# Reading a minibinder interface on a DUF6894 protein

A tryptophan on a helix is the landmark of this binding site, which also takes in a neighboring strand. The target is a DUF6894 family protein from Bradyrhizobium, possibly a single domain of it, and the binder has 93 residues.

Target: MSRYFFSIANGHPFEDDEGTDLPDDTAAWREAVLTVRDIESALQPGGCWTLEVRRDGEIIIRIDIRATTIANL

Starting binder: HIFITPRFFLRGGNPIMQITLFDPIVGVEMTFNFIRPLPGGDADGEEEEVEDENDPSLKFLKKFFKENGEEILELFTDIFEKFAKRVLKKLLQ

The two are predicted to dock like this:
């Protein structure tokens, strides 16, 4: 079990002060993606998110998400 | 009609697993870059050609995708489909 901290850079940096105890990095990755899914409705065309997962003060996983429209209008 | 393209590469010495989802009918694309930051790496650096498919820097991400790829793709697809549906709804209104 390790303590993982999740933050999202979405206009304003946000840090998780509480943390979550998870068995390994795979579980932490899964929690990160589930968090994105819970708030996906805020992701607009042209939007970008960066999610960071920290363990022991180090970023161990970063997920960059970019949503675009490419249809000709 | 959704196209899903996984890529593995290095950017500034950091291993990246990139999953791109594309819907050509709605005209939307979503890219997920799963990055394993390494000490001394440049996260915004130059994309690097991978000469060895078993590059040690990519080992974690490739193992991770091999073990969890179906779940990964299900979650990203769910996120993408909701996004595409919202865009399509706006286009039809």
């Amino acid at each position: 079990m390790s303590r993982y901290f999740f933050s999202i850079a979405n206009g304003h940096p946000f840090e998780d002060d509480e943390g979550t105890d998870l068995p390994d990095d795979t579980a932490a990755w899964r929690e990160a993606v589930l968090t994105v899914r819970d708030i996906e409705s805020a992701l607009q065309p042209g939007g970008c998110w960066t999610l960071e997962v920290r363990r022991d003060g180090e970023i161990i996983i970063r997920i960059d998400i970019r949503a675009t429209t490419i249809a000709n209008l | 009609h959704i196209f899903i393209t996984p890529r593995f590469f290095l950017r500034g010495g950091n291993p990246i697993m990139q999953i791109t989802l594309f819907d050509p009918i709605v005209g939307v694309e979503m890219t997920f870059n799963f990055i394993r930051p390494l000490p001394g790496g440049d996260a915004d650096g130059e994309e690097e050609e991978v000469e060895d498919e078993n590059d040690p820097s990519l080992k974690f991400l490739k193992k991770f995708f091999k073990e969890n790829g179906e779940e990964i793709l299900e979650l990203f697809t769910d996120i993408f489909e909701k996004f595409a549906k919202r865009v399509l709804k706006k286009l039809l209104q």

All structures here are models, and the effects on binding are predicted from them rather than measured. The binder's third strand pairs with the target strand, while its helix lies along the target helix bearing Trp29. Each mutant is compared with the reference, the best design so far, and its substitutions are kept only if it comes out ahead.

## 1. F34Y+K82E

Q: How does F34Y+K82E compare with the starting design?

A: It comes out level in the prediction. Binder Tyr34 keeps the old ring's contact with target Trp29 and adds Ile61 and Ile63. Binder Glu82 puts a negative charge beside target Glu40, so the effects may cancel.

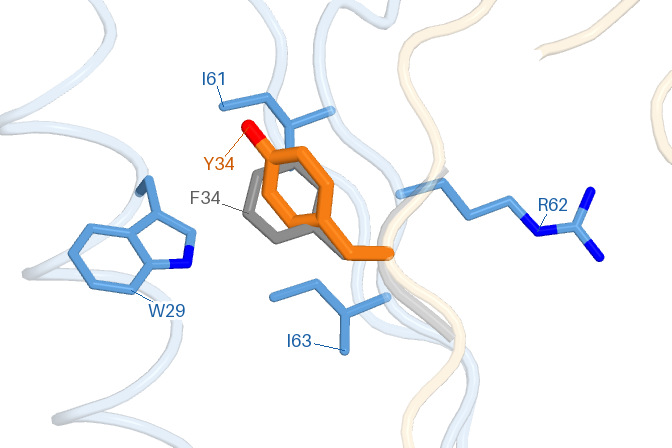
F34Y beside target Trp29, Ile61 and Ile63, with the old side chain gray, the new one orange and target residues blue. Dashes in these pictures mark polar contacts in a single prediction; the text follows the consensus of the predictions, so the two can differ.

## 2. E29V+F60I

Q: What does E29V+F60I do?

A: The pair is computed to be neutral. The binder's strand position 29 bonds to target Thr68 through its backbone, which valine does as well as glutamate. Helix position 60 has no lasting target contact in either version.

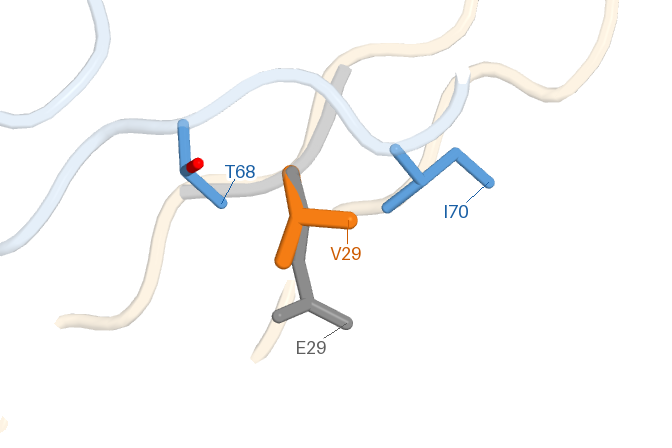
E29V near target Thr68 and Ile70.

## 3. I16V+E29Q

Q: How does I16V+E29Q fare?

A: It comes out ahead in the prediction and becomes the reference. Binder position 16 stays off the target, and Gln29 retains the backbone bond to target Thr68. Elsewhere, binder Phe32 gains target Val36, and binder Arg36 trades polar contacts for packing against target Trp29. The benefit may be indirect, and neither substitution can be credited alone.

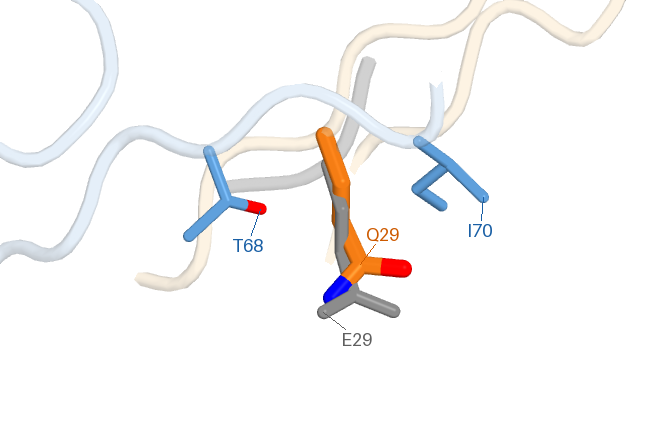
E29Q near target Thr68 and Ile70.

## 4. F83L

Q: What follows from F83L in the binder helix?

A: The prediction hardly moves. Phenylalanine touches target Leu43, Gln44, Pro45 and Ala67, whereas leucine reaches only Gln44, suggesting that the ring's extra reach is dispensable.

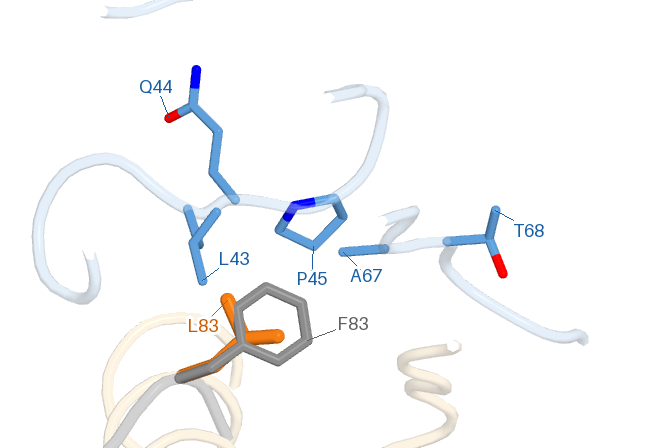
F83L facing target Leu43, Gln44, Pro45 and Ala67.

## 5. T31I

Q: What is the effect of T31I on the pairing strand?

A: It is computed to be neutral. Both residues are branched, strand-friendly types, and the backbone hydrogen bond to target Arg66 persists.

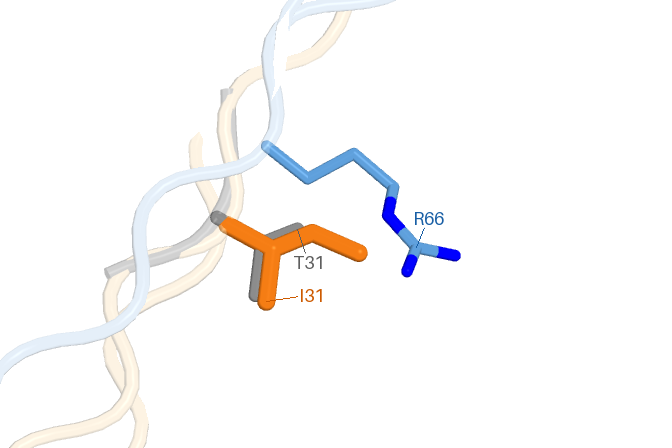
T31I opposite target Arg66.

## 6. R11F+F32D

Q: Where does R11F+F32D land?

A: Far behind in the prediction, with a different pose. Binder position 11 loses its salt bridge to target Asp64, and position 32 loses its packing against target Val36 and Ile65. Aspartate probably suits that hydrophobic patch poorly, though either substitution could be responsible.

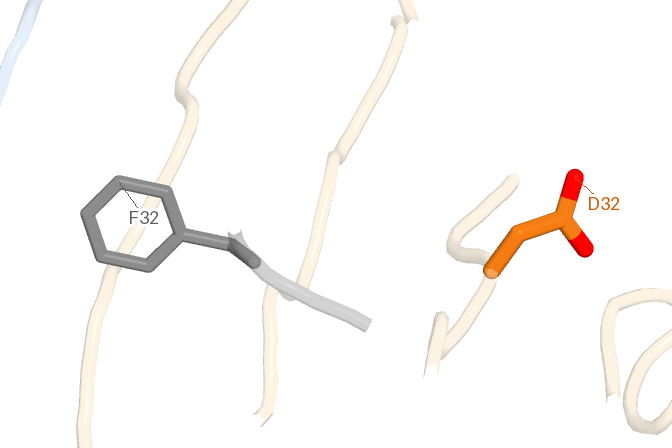
F32D, with the old binder overlaid on the new pose and no target residue near enough to draw.

## 7. P37I+L58I

Q: What happens with P37I+L58I?

A: The mutant ties in the prediction. Unlike proline, the binder's loop residue Ile37 has a backbone NH, and it forms a hydrogen bond with target Ile60, without evident benefit. Binder position 58 remains off the interface.

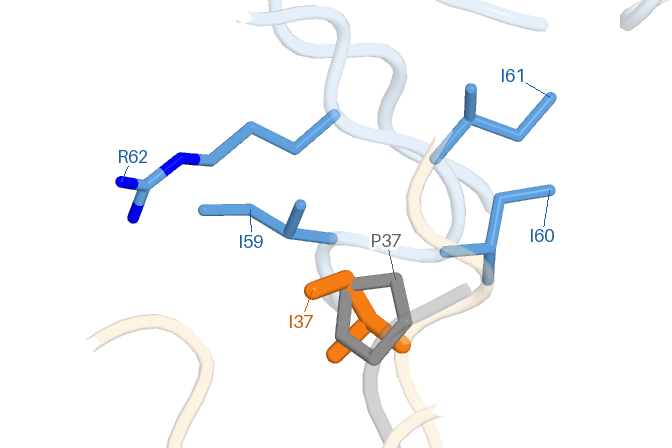
P37I along target Ile59, Ile60, Ile61 and Arg62.

## 8. T31N+F34H

Q: How does the pairing strand take T31N+F34H?

A: The computed result is about even. Binder Asn31 preserves the backbone bond to target Arg66. Binder His34 exchanges target Val33 and Ile63 for Ile61 but still meets Trp29, so several kinds of ring may serve here.

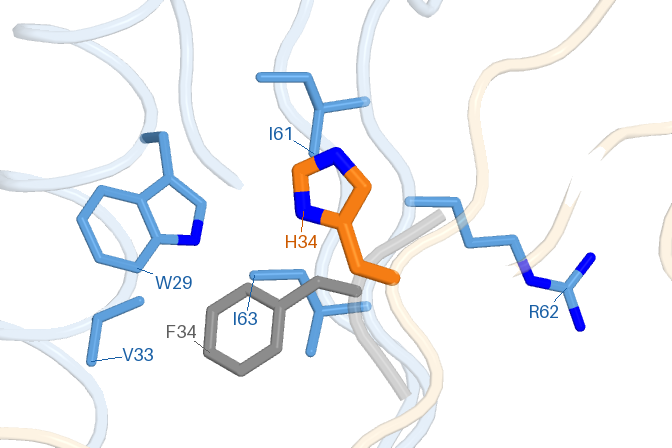
F34H among target Trp29, Val33, Ile61 and Ile63.

## 9. G27I

Q: What does adding a side chain with G27I do?

A: It is computed to be strongly unfavorable. Binder Ile27 keeps the backbone bond to target Ile70 and adds packing there, but binder Arg11 and Phe32 lose target Asp64 and Val36, respectively. Glycine's small size or flexibility may let the strand seat properly.

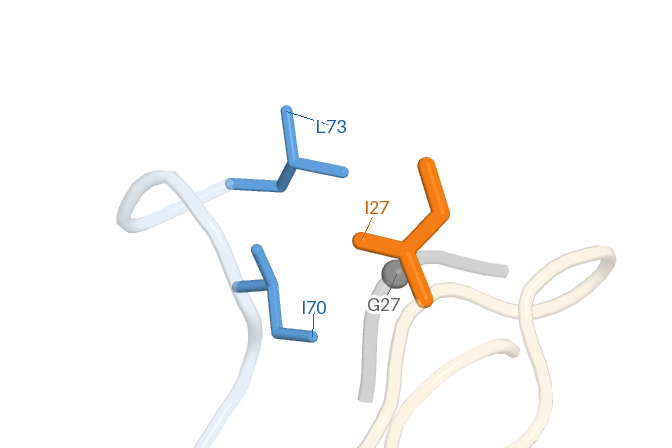
G27I beside target Ile70 and Leu73.

## 10. R36L+E81M

Q: How does removing two charges with R36L+E81M turn out?

A: It finishes level in the prediction. Binder Leu36 gives up arginine's contact with target Trp29 and only grazes Ile60 and Ile61, while binder position 81 stays clear. Binder Arg11 also loses its salt bridge, which therefore seems nonessential.

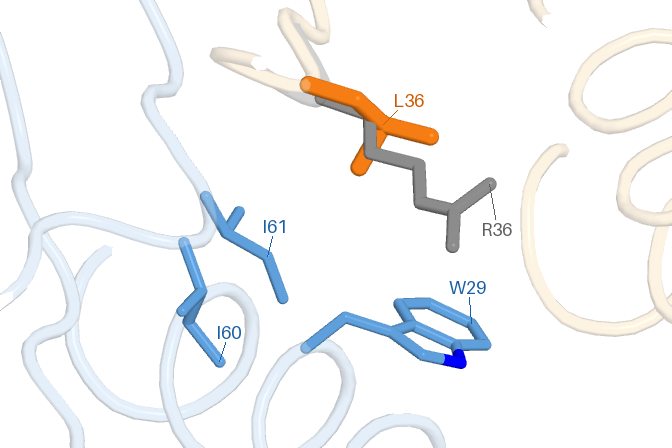
R36L near target Trp29, Ile60 and Ile61.

## 11. I35F+L75F

Q: What comes of introducing two rings with I35F+L75F?

A: The mutant falls behind in the prediction. Binder Phe35 retains target Arg62 and adds Asp64, while binder Phe75 keeps target Val33 but swaps Arg37 for Leu34. Binder Phe32 loses target Val36, hinting that the added bulk disturbs the fit.

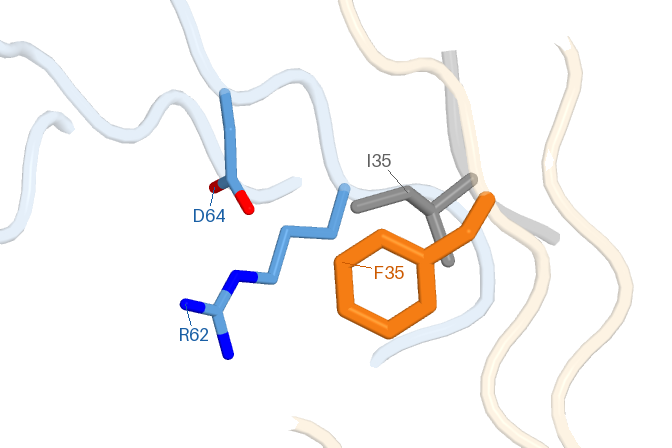
I35F beside target Arg62 and Asp64.

## 12. V28H

Q: How does V28H compare?

A: It is computed to be neutral. Where the strand's valine merely brushes target Thr68 and Thr69, histidine hydrogen-bonds to Thr69. Such a bond may be worth little because water offers similar ones.

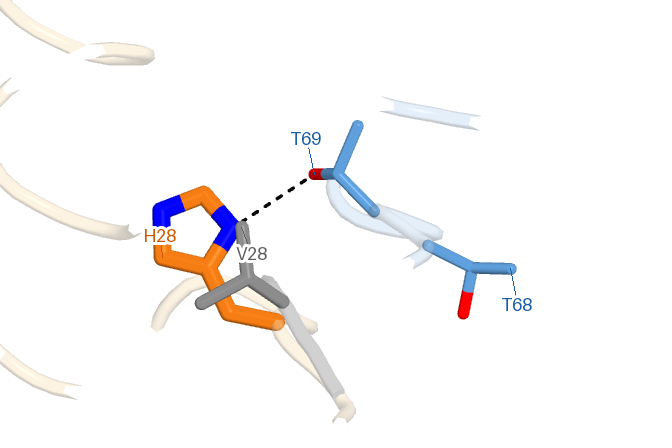
V28H next to target Thr68 and Thr69.

## 13. P6I+F83L

Q: What is the outcome of P6I+F83L?

A: It is computed to be favorable and becomes the reference. Binder Leu83 again keeps only target Gln44, and position 6 has no stable target contact before or after. Since F83L alone is neutral, P6I appears to matter, by itself or in combination, perhaps because removing proline steadies the first strand.

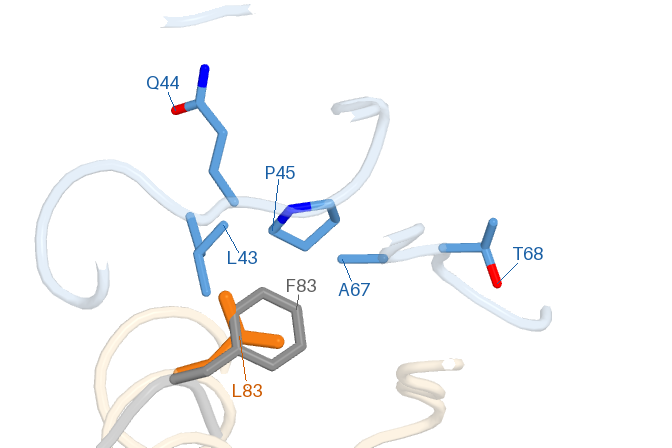
F83L near target Leu43, Gln44, Pro45 and Ala67.

## 14. K82N+L83N

Q: How does the helix respond to K82N+L83N?

A: This mutant comes out behind in the prediction. Binder positions 82 and 83 lose their packing against target Glu40 and Gln44, respectively, leaving only glancing contacts. Asparagine is short, polar and a poor helix former, any of which could contribute.

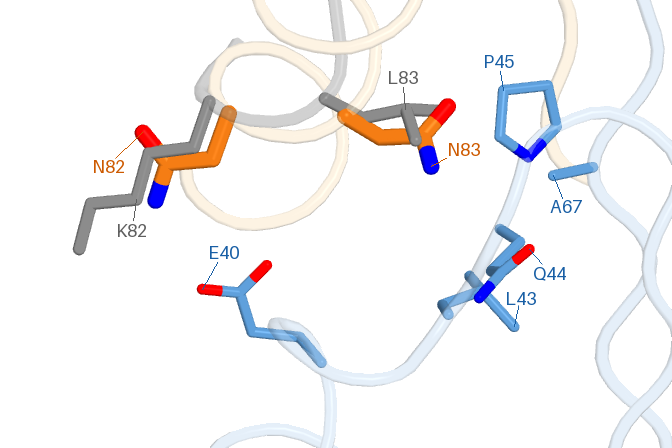
K82N+L83N facing target Glu40, Leu43, Gln44 and Ala67.

## 15. I79W+L83Y

Q: What does I79W+L83Y do on the same helix face?

A: It is computed to be unfavorable. Binder Trp79 adds target Leu43 to Val36 and Glu40, and binder Tyr83 shifts from target Gln44 to Pro45 and Ala67. Binder Phe34 loses target Val33, so the large rings may displace packing farther away.

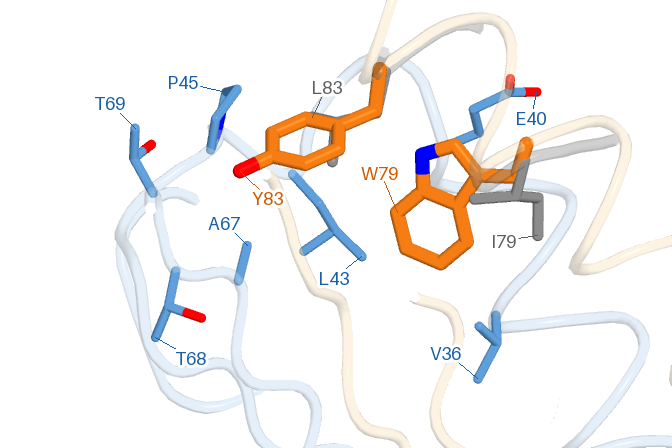
I79W+L83Y against target Val36, Glu40, Leu43, Pro45 and Ala67.

## 16. R86M

Q: Where does R86M leave the design?

A: Ahead in the prediction, as the new reference. The binder helix's arginine forms a salt bridge with target Glu40 and hydrogen bonds to the backbone of Glu40 and Leu43. Methionine simply rests against Leu43, and this nonpolar contact may avoid the cost of stripping water from a charge.

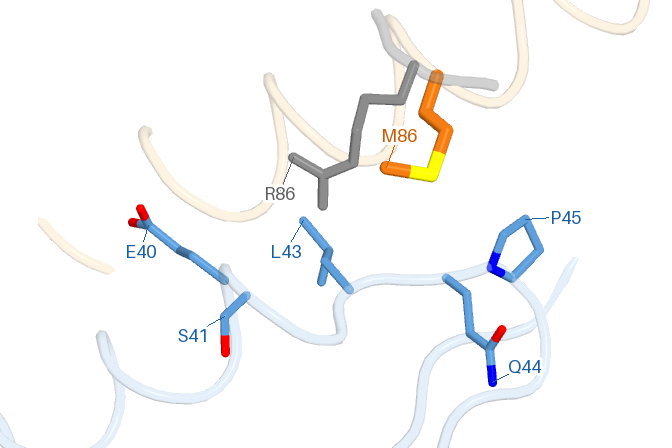
R86M near target Glu40, Ser41 and Leu43.

## 17. V16I+M30F

Q: How does V16I+M30F perform?

A: The pair is computed to be unfavorable. Binder Phe30 adds target Leu43 to methionine's contact with Ala67, while binder Ile79 loses that same leucine, possibly through crowding. V16I undoes an earlier substitution away from the interface and may also contribute.

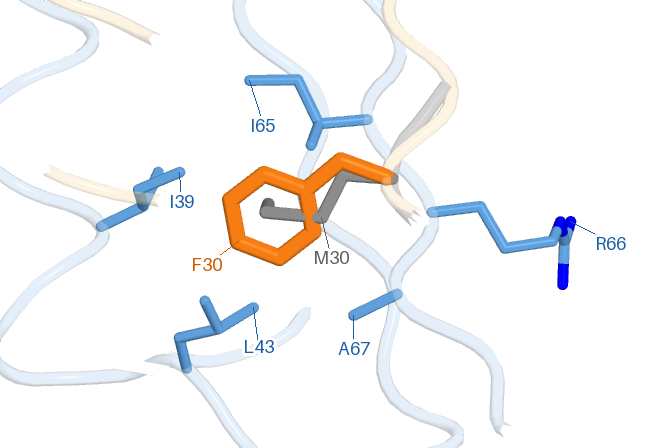
M30F among target Leu43, Ile65 and Ala67.

## 18. I35E+L83F

Q: What results from I35E+L83F?

A: It draws level in the prediction. Binder Glu35 adds a salt bridge to its backbone bond with target Arg62, and binder Phe83 extends leucine's packing to target Ala67 and Thr68. The contacts do not explain why these additions bring no gain.

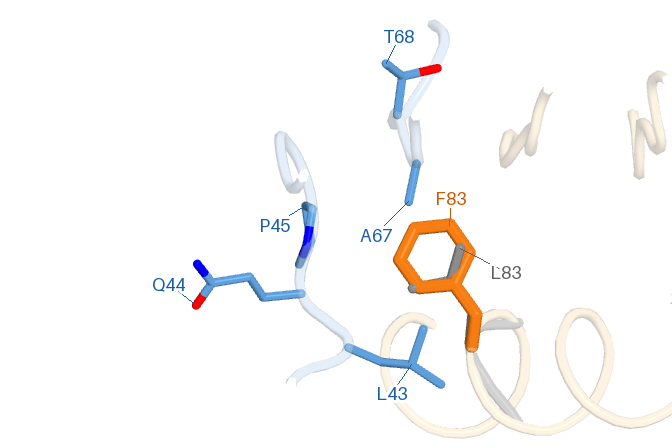
L83F facing target Leu43, Gln44, Pro45, Ala67 and Thr68.

## What this target wants

The best design is mutant 16, carrying P6I+I16V+E29Q+F83L+R86M. It comes out far ahead of the start in the prediction, with a confidently modelled interface.

Final binder: HIFITIRFFLRGGNPVMQITLFDPIVGVQMTFNFIRPLPGGDADGEEEEVEDENDPSLKFLKKFFKENGEEILELFTDIFEKLAKMVLKKLLQ

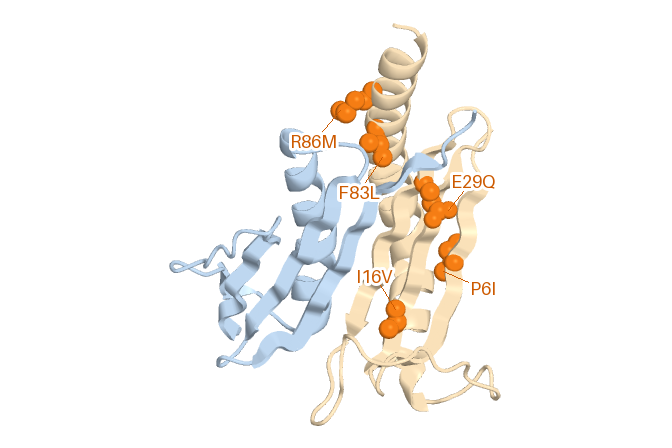
The final complex, with the target pale blue, the binder pale orange and the substituted side chains as orange spheres.

The predictions favor a binder strand whose positions 27, 29, 31, 33 and 35 pair with the target backbone from Ile70 to Arg62. Glycine is preferred at 27, whereas 29 and 31 accept varied side chains. Binder Phe32 covers target Val36 and Ile65, and a ring at binder position 34 meets target Trp29.

On the binder helix, they favor medium-sized hydrophobic residues: Leu75, Ile79, Leu83 and Met86 line the target from Val33 to Pro45, with phenylalanine also tolerated at 83. Substitutions away from the interface, such as P6I, can help too.

The predictions argue against bulk at binder position 27. Paired substitutions also suggest avoiding charge at 32, asparagines at 82 and 83, and large rings at 30, 35, 75 and 79. An extra hydrogen bond or salt bridge does not by itself assure better predicted binding.